Client: What surface of the target does this binder cover?

Consultant: The target is NuoE, a subunit of bacterial NADH-quinone oxidoreductase. Two helices of the 63-residue minibinder lie across a patch of its helices, loops and strands, where hydrophobic and charged side chains mix. Every structure and binding effect we discuss is computed, not measured.

Client: Here is the target: MIIDQEIRAKMDKLREHLPTEQSLLLPLLHAMQAKEGWISTEAMREAATYLQLAPARVQEVVSFYTMYNRKPVGKKHVQVCTNVACFLRGADKLVTGLEERLGIHCGQTTKDGKYTLTEVECLAACGTAPVMQVNDDYYENLDENSVNTIMDKLDSELRHG

And the starting binder: QTREARLARRLGRQGRRALERAKANPGDPENAELIRDVKLVAEYLRSISPRYDEFYREVLAYQ

Predicted starting complex, target first:
């Protein structure tokens, strides 16, 4: 069961400040993704049962908000912002460099399960473009050198962990 | 900045874009569903920071 005691306790606290059970859907999905890495069909069914919502409503919300992973992701989920501001500052070249380094295309996971590379429209950091997010960490004002330095660090973390 | 704060900002940007789309296209039949989804994010964001109170009021005022 994905919705464990810790998640239920968090929802109970939020319930004091939110108007309806449906209002808990986003924080619930967020907590479930933090635990499991993605939102599976089973996660959506469990959320629907917990909040007494139609499964179709849960699926619609998960599909509407781009931050929810609908497929399993690698140990490091690299999200590169390619909106207009990032594109004008060279994000397309950074994406190409990452695809070459990892041996995959955007949307794919490396065979060893270490990395998933994803393009996203907005990481809410447009003032510091180019930007990428790796799991919960933001990396801003990127160029080819800083991306390579970050990727070297991530490679080392995955070898030691 | 916390992990939750960064995710909240992503939701807020997406919610703001959706609200502005609805305002720019009055009478679009998709607006009712769009605003229902924006209301969910506005309710959540308000619960985590008062910085989203104005956004929340703006969403509630939308007809």
């Amino acid at each position: 069961m994905i919705i464990d005691q810790e998640i239920r306790a968090k929802m109970d606290k939020l319930r004091e400040h939110l108007p309806t059970e449906q209002s808990l859907l986003l924080p619930l999905l967020h907590a479930m993704q933090a635990k499991e890495g993605w939102i599976s069909t089973e996660a959506m069914r469990e959320a629907a049962t917990y909040l007494q919502l139609a499964p179709a409503r849960v699926q619609e919300v998960v599909s509407f908000y781009t931050m929810y992973n609908r497929k399993p992701v690698g140990k490091k989920h690299v999200q590169v912002c390619t909106n207009v501001a990032c594109f004008l500052r060279g994000a397309d070249k950074l994406v190409t460099g990452l695809e070459e380094r990892l041996g995959i295309h955007c949307g794919q996971t490396t065979k060893d399960g270490k990395y998933t590379l994803t393009e996203v429209e907005c990481l809410a950091a447009c003032g510091t473009a180019p930007v990428m997010q790796v799991n919960d960490d933001y990396y801003e004002n990127l160029d080819e050198n800083s991306v390579n330095t970050i990727m070297d660090k991530l490679d080392s973390e995955l070898r030691h962990g | 900045q916390t992990r939750e704060a960064r995710l909240a900002r992503r939701l807020g940007r997406q919610g703001r874009r959706a609200l502005e789309r609805a305002k720019a296209n009055p009478g679009d039949p998709e607006n009712a569903e769009l605003i229902r989804d924006v209301k969910l994010v506005a309710e959540y964001l308000r619960s985590i920071s008062p910085r989203y109170d104005e956004f929340y009021r703006e969403v509630l005022a939308y007809q």

Which direction does binding move with R36E and Y44W?

Consultant: Sharply upward, in the prediction. Binder Trp44 keeps tyrosine's contact with target Pro27 and also reaches Leu26 and His30, while binder Glu36 removes a positive charge beside target Arg57. Broader packing and less repulsion may both help. This becomes the parent sequence, on which the next round builds.

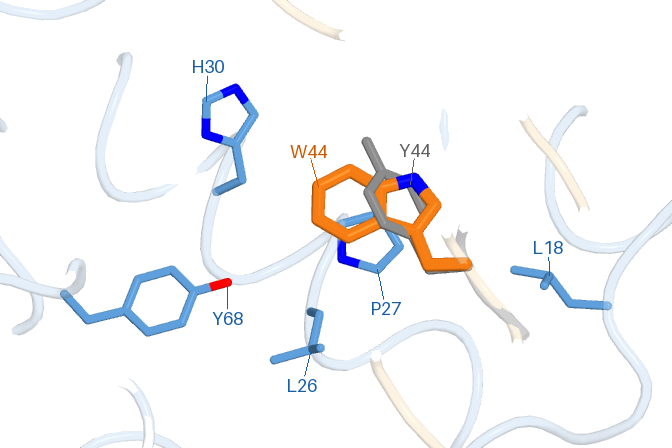
Y44W near target Leu26, Pro27 and His30, with the old side chain gray, the new one orange and target residues blue. These views use one predicted model apiece and draw its polar contacts as dashes; the text follows the consensus of the predictions, so the two can differ.

Client: State how R6H, Q14E and S47V alter the interaction.

Consultant: It is predicted to be enhanced, and all three substitutions carry forward. Binder Glu14 trades a hydrogen bond to target Phe64's backbone for one to Thr66's side chain. Val47 adds target His17 to its Leu18 contact, while binder His6 stays against target Tyr138 but loses a salt bridge to Glu140.

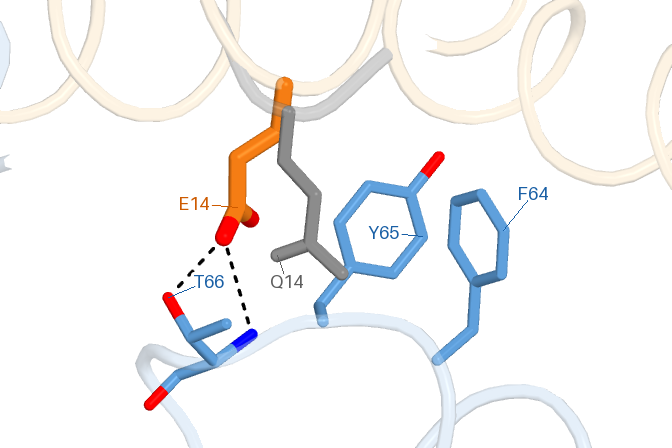
Q14E beside target Phe64, Tyr65 and Thr66.

Client: Assume R10Q and V47M are introduced. Is binding predicted to drop?

Consultant: Yes, steeply. Binder Arg10 hydrogen-bonds to target Thr66, Gln79 and Gln133, whereas the shorter glutamine only rests against Met67. That loss probably outweighs binder Met47's added contact with target Leu14.

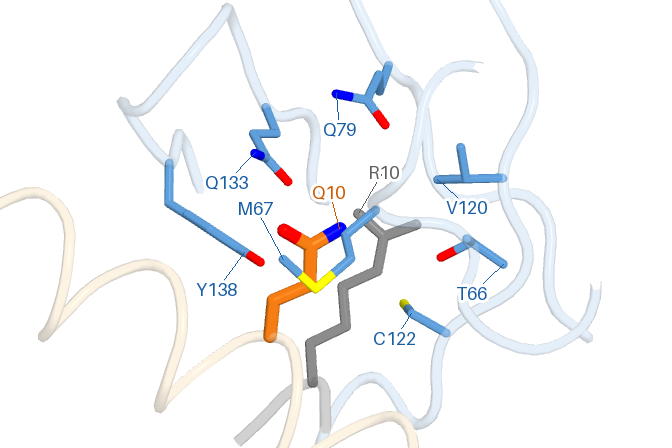
R10Q among target Thr66, Met67, Gln79 and Gln133.

Client: Which way does binding go with L7V, R9Y and E14Y?

Consultant: Far downward, as modelled. Binder Val7 keeps leucine's partners and Tyr9 settles against target Ala124, but binder Tyr14 and Arg10 each lose a hydrogen bond to target Thr66. The bulky ring may disturb that polar network.

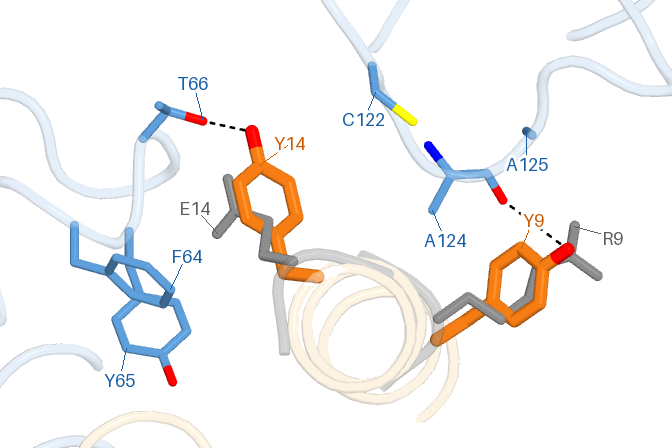
E14Y and R9Y with target Tyr65, Thr66 and Ala124.

Client: How do E14H, V38Y and V41F alter the interaction?

Consultant: It is predicted to be greatly diminished. All three original residues lie near target Tyr65, so larger rings may crowd it, but the variant has no reliable placement from which to read contacts.

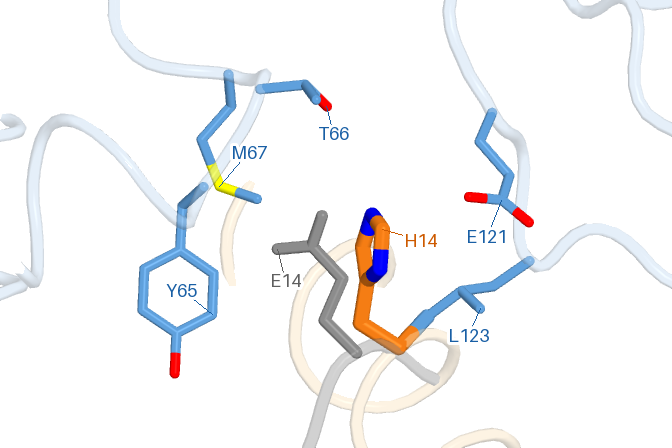
E14H near target Tyr65, Thr66 and Met67.

Client: Suppose R13H and E33R go in. Does predicted binding fall?

Consultant: No, it stays about level, and the parent sequence stands. Binder His13 still touches target Cys122 and Ala124. Binder Arg33 turns repulsion from target Glu60 into a salt bridge, yet no net benefit shows.

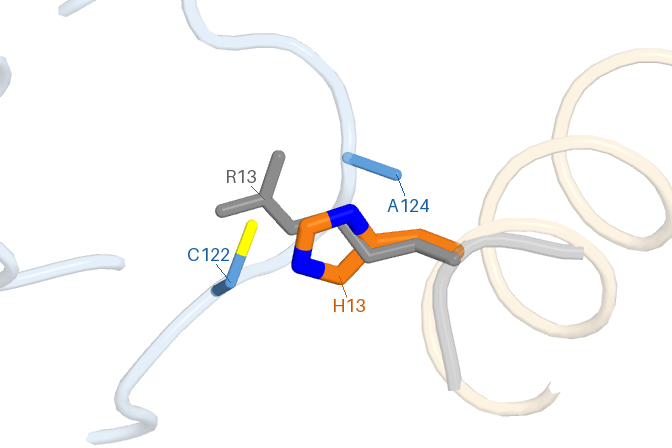
R13H beside target Cys122 and Ala124.

Client: Where does binding move with R3K, R10P and E43I?

Consultant: Steeply downward, by prediction, with no dependable bound arrangement. Proline cannot supply binder Arg10's hydrogen bonds and may distort the helix, while isoleucine cannot copy binder Glu43's bond to target Ser23.

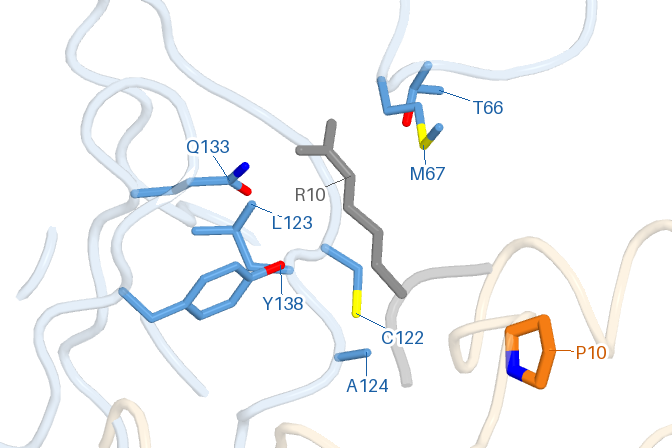
R10P, laid onto the parent's pose, near target Thr66, Met67 and Gln133.

Client: State what G15A, N25A and V41A do to the interaction.

Consultant: The modelled interaction is enhanced, and all three join the parent sequence. Binder Ala41 keeps target Tyr65 but releases Leu26, which binder Leu11 now meets instead of target Met67. Binder Ala15 grazes target Tyr65 and may steady its own helix; binder Ala25 makes no lasting contact.

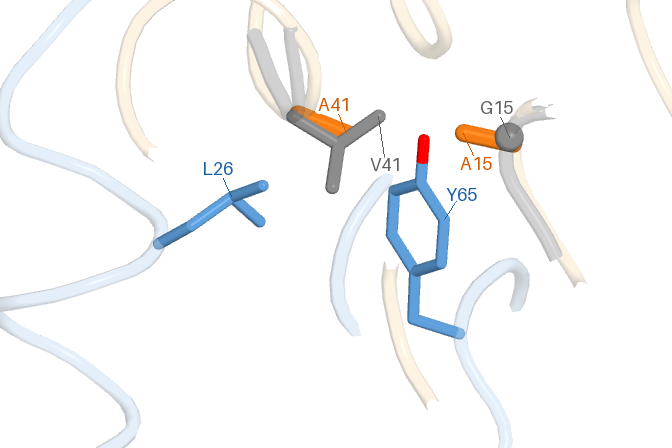
V41A and G15A around target Leu26 and Tyr65.

Client: With R13Y, A15F and E36I, is binding expected to drop?

Consultant: Yes, it is expected to drop. Binder Tyr13 keeps arginine's partners, Ile36 only skims the surface, and Phe15 presses on target Leu26 and Tyr65. That ring may displace its neighbours, since binder Leu11 leaves target Leu26 and binder Arg10 loses a bond to target Thr66.

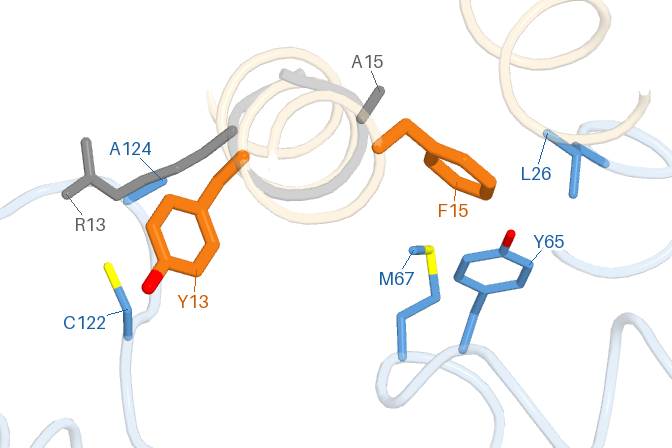
R13Y and A15F with target Leu26, Tyr65, Cys122 and Ala124.

Client: Which direction does binding take with L40N, E43I and R46L?

Consultant: Far downward, the prediction says. Binder Leu40 nestles against target Gln22, Leu26 and Val61; polar asparagine meets only Ser23. Binder Ile43 loses the hydrogen bond to that serine, and Leu46 makes no steady contact. Lost hydrophobic packing is a plausible cause.

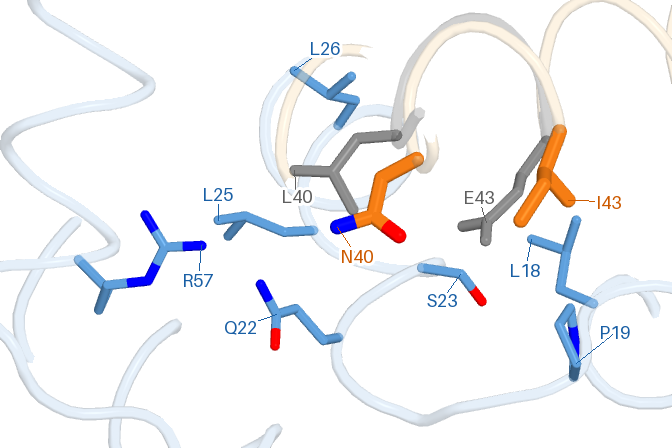
L40N and E43I near target Pro19, Gln22, Ser23 and Leu26.

Client: How do R10Y and E36W change the interaction?

Consultant: It is predicted to be diminished. Binder Tyr10 hydrogen-bonds to target Thr66 but misses Gln79 and Gln133. Binder Trp36 gains packing against target Arg57 and Val61, while binder Asp37 loses its salt bridge to that arginine. Either substitution could be responsible.

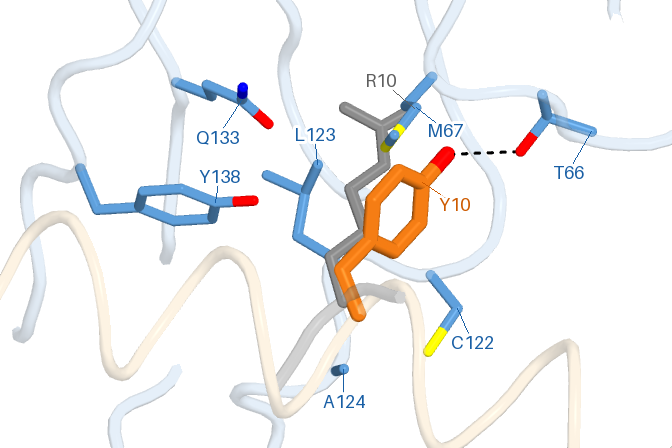
R10Y among target Thr66, Met67, Leu123 and Gln133.

Client: Assume a round with R3H, D37Y and W44K. Does binding drop?

Consultant: Yes, it is predicted to drop heavily, and no trustworthy pose emerges. The substitutions remove the side chains that form salt bridges with target Asp137 and Arg57, along with the ring covering target Pro27. Their separate costs are unknown.

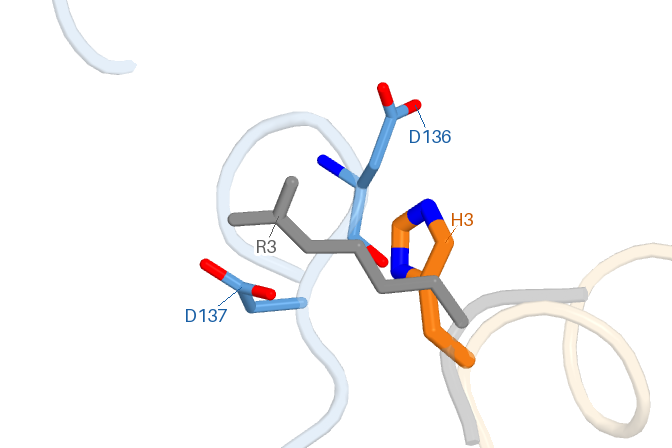
R3H, laid onto the parent's pose, beside target Asp136 and Asp137.

Client: Which way does binding move with R9F and V47A?

Consultant: Nowhere; predicted binding stays about flat, so neither is kept. Binder Phe9 exchanges a salt bridge with target Glu140 for packing on Leu123, Ala124 and Ala125, while binder Ala47 nearly lets go of target His17 and Leu18. Gains and losses may cancel.

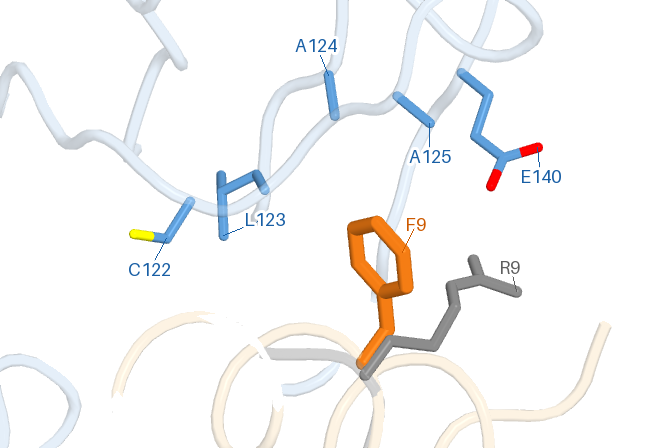
R9F near target Leu123, Ala124, Ala125 and Glu140.

Client: State how R10F and L40A affect the interaction.

Consultant: The computed interaction is much diminished. Binder Phe10 retains packing on target Met67 and Leu123 but none of arginine's hydrogen bonds. Binder Ala40 hardly reaches the patch that leucine fills.

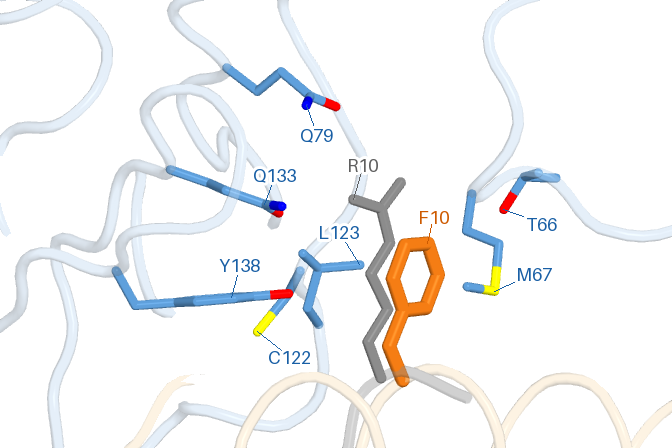
R10F among target Thr66, Met67, Gln79 and Leu123.

Client: Given L40E and A41I, is binding predicted to fall?

Consultant: Yes, severely, and the binder's placement is too uncertain to interpret. A charge facing target Leu26 and Val61 could be costly, as could added bulk against target Tyr65.

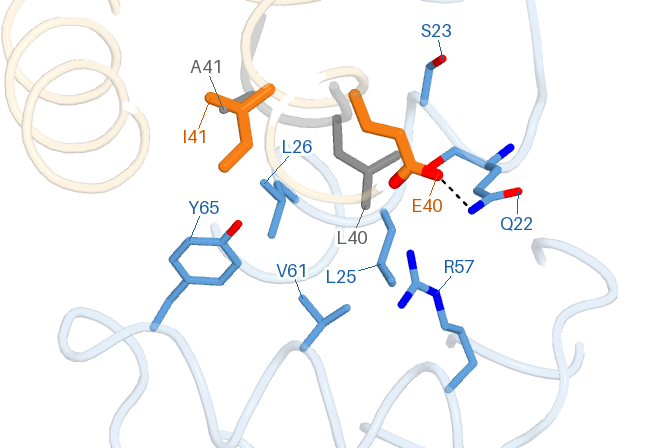
L40E and A41I near target Leu26, Val61 and Tyr65.

Client: Where do R9N and L40S take binding?

Consultant: Downward, as predicted. Binder Asn9 loses the bridge to target Glu140, and binder Ser40 merely brushes the surface. The R9F round loses that bridge without a net cost, so suspicion falls more on the missing leucine.

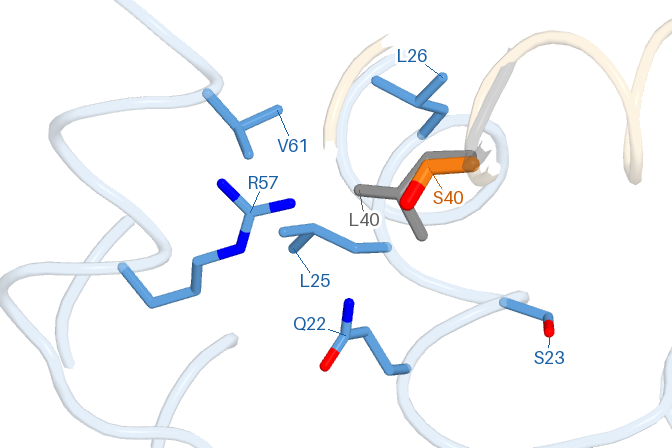
L40S beside target Gln22, Leu26 and Val61.

Client: How do R3N, A15E and E33H alter the interaction?

Consultant: It is diminished in the prediction. Binder Asn3 replaces its salt bridge to target Asp137 with hydrogen bonding, and binder His33 bonds to target Glu60. Binder Glu15 meets target Tyr65 and may unsettle its neighbours, as binder Leu11, Glu14 and Ala18 all lose some packing.

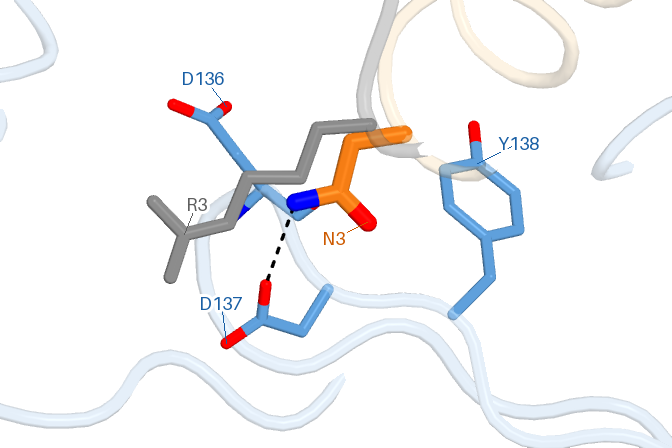
R3N beside target Asp136, Asp137 and Tyr138.

Client: Which design comes out best overall?

Consultant: The one carrying R6H, Q14E, G15A, N25A, R36E, V41A, Y44W and S47V, predicted to bind far better than the start: QTREAHLARRLGREARRALERAKAAPGDPENAELIEDVKLAAEWLRVISPRYDEFYREVLAYQ

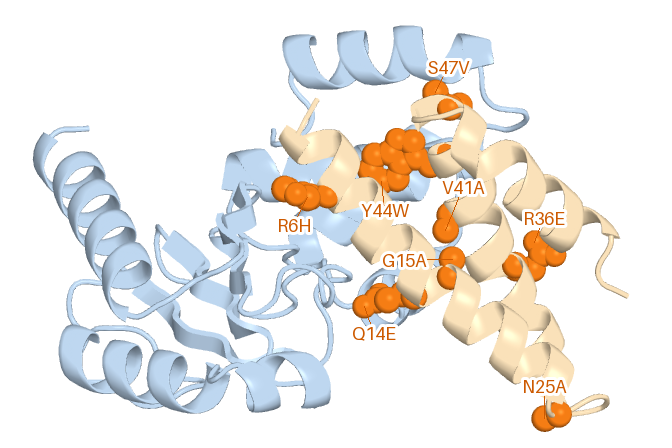
The whole final complex, target pale blue and binder pale orange, with side chains that differ from the start as orange spheres.

Client: So what does this target want from a binder?

Consultant: Substitutions always come in groups here, so each preference is an inference. On the binder's first helix, the predictions favor Arg10, long and polar enough to bond with target Thr66, Gln79 and Gln133, supported by binder Glu14 at the same threonine. On the second, they favor hydrophobic Leu40 against target Leu26 and Val61, a broad Trp44 ring over target Leu26, Pro27 and His30, and acidic residues at 36 and 37 near target Arg57. Small alanines at binder positions 15 and 41 suit the space around target Tyr65.

Binder positions 9, 13, 33 and 47 appear more tolerant. The predictions argue against replacing Arg10, making position 40 small or polar, and crowding target Tyr65 with bulky side chains.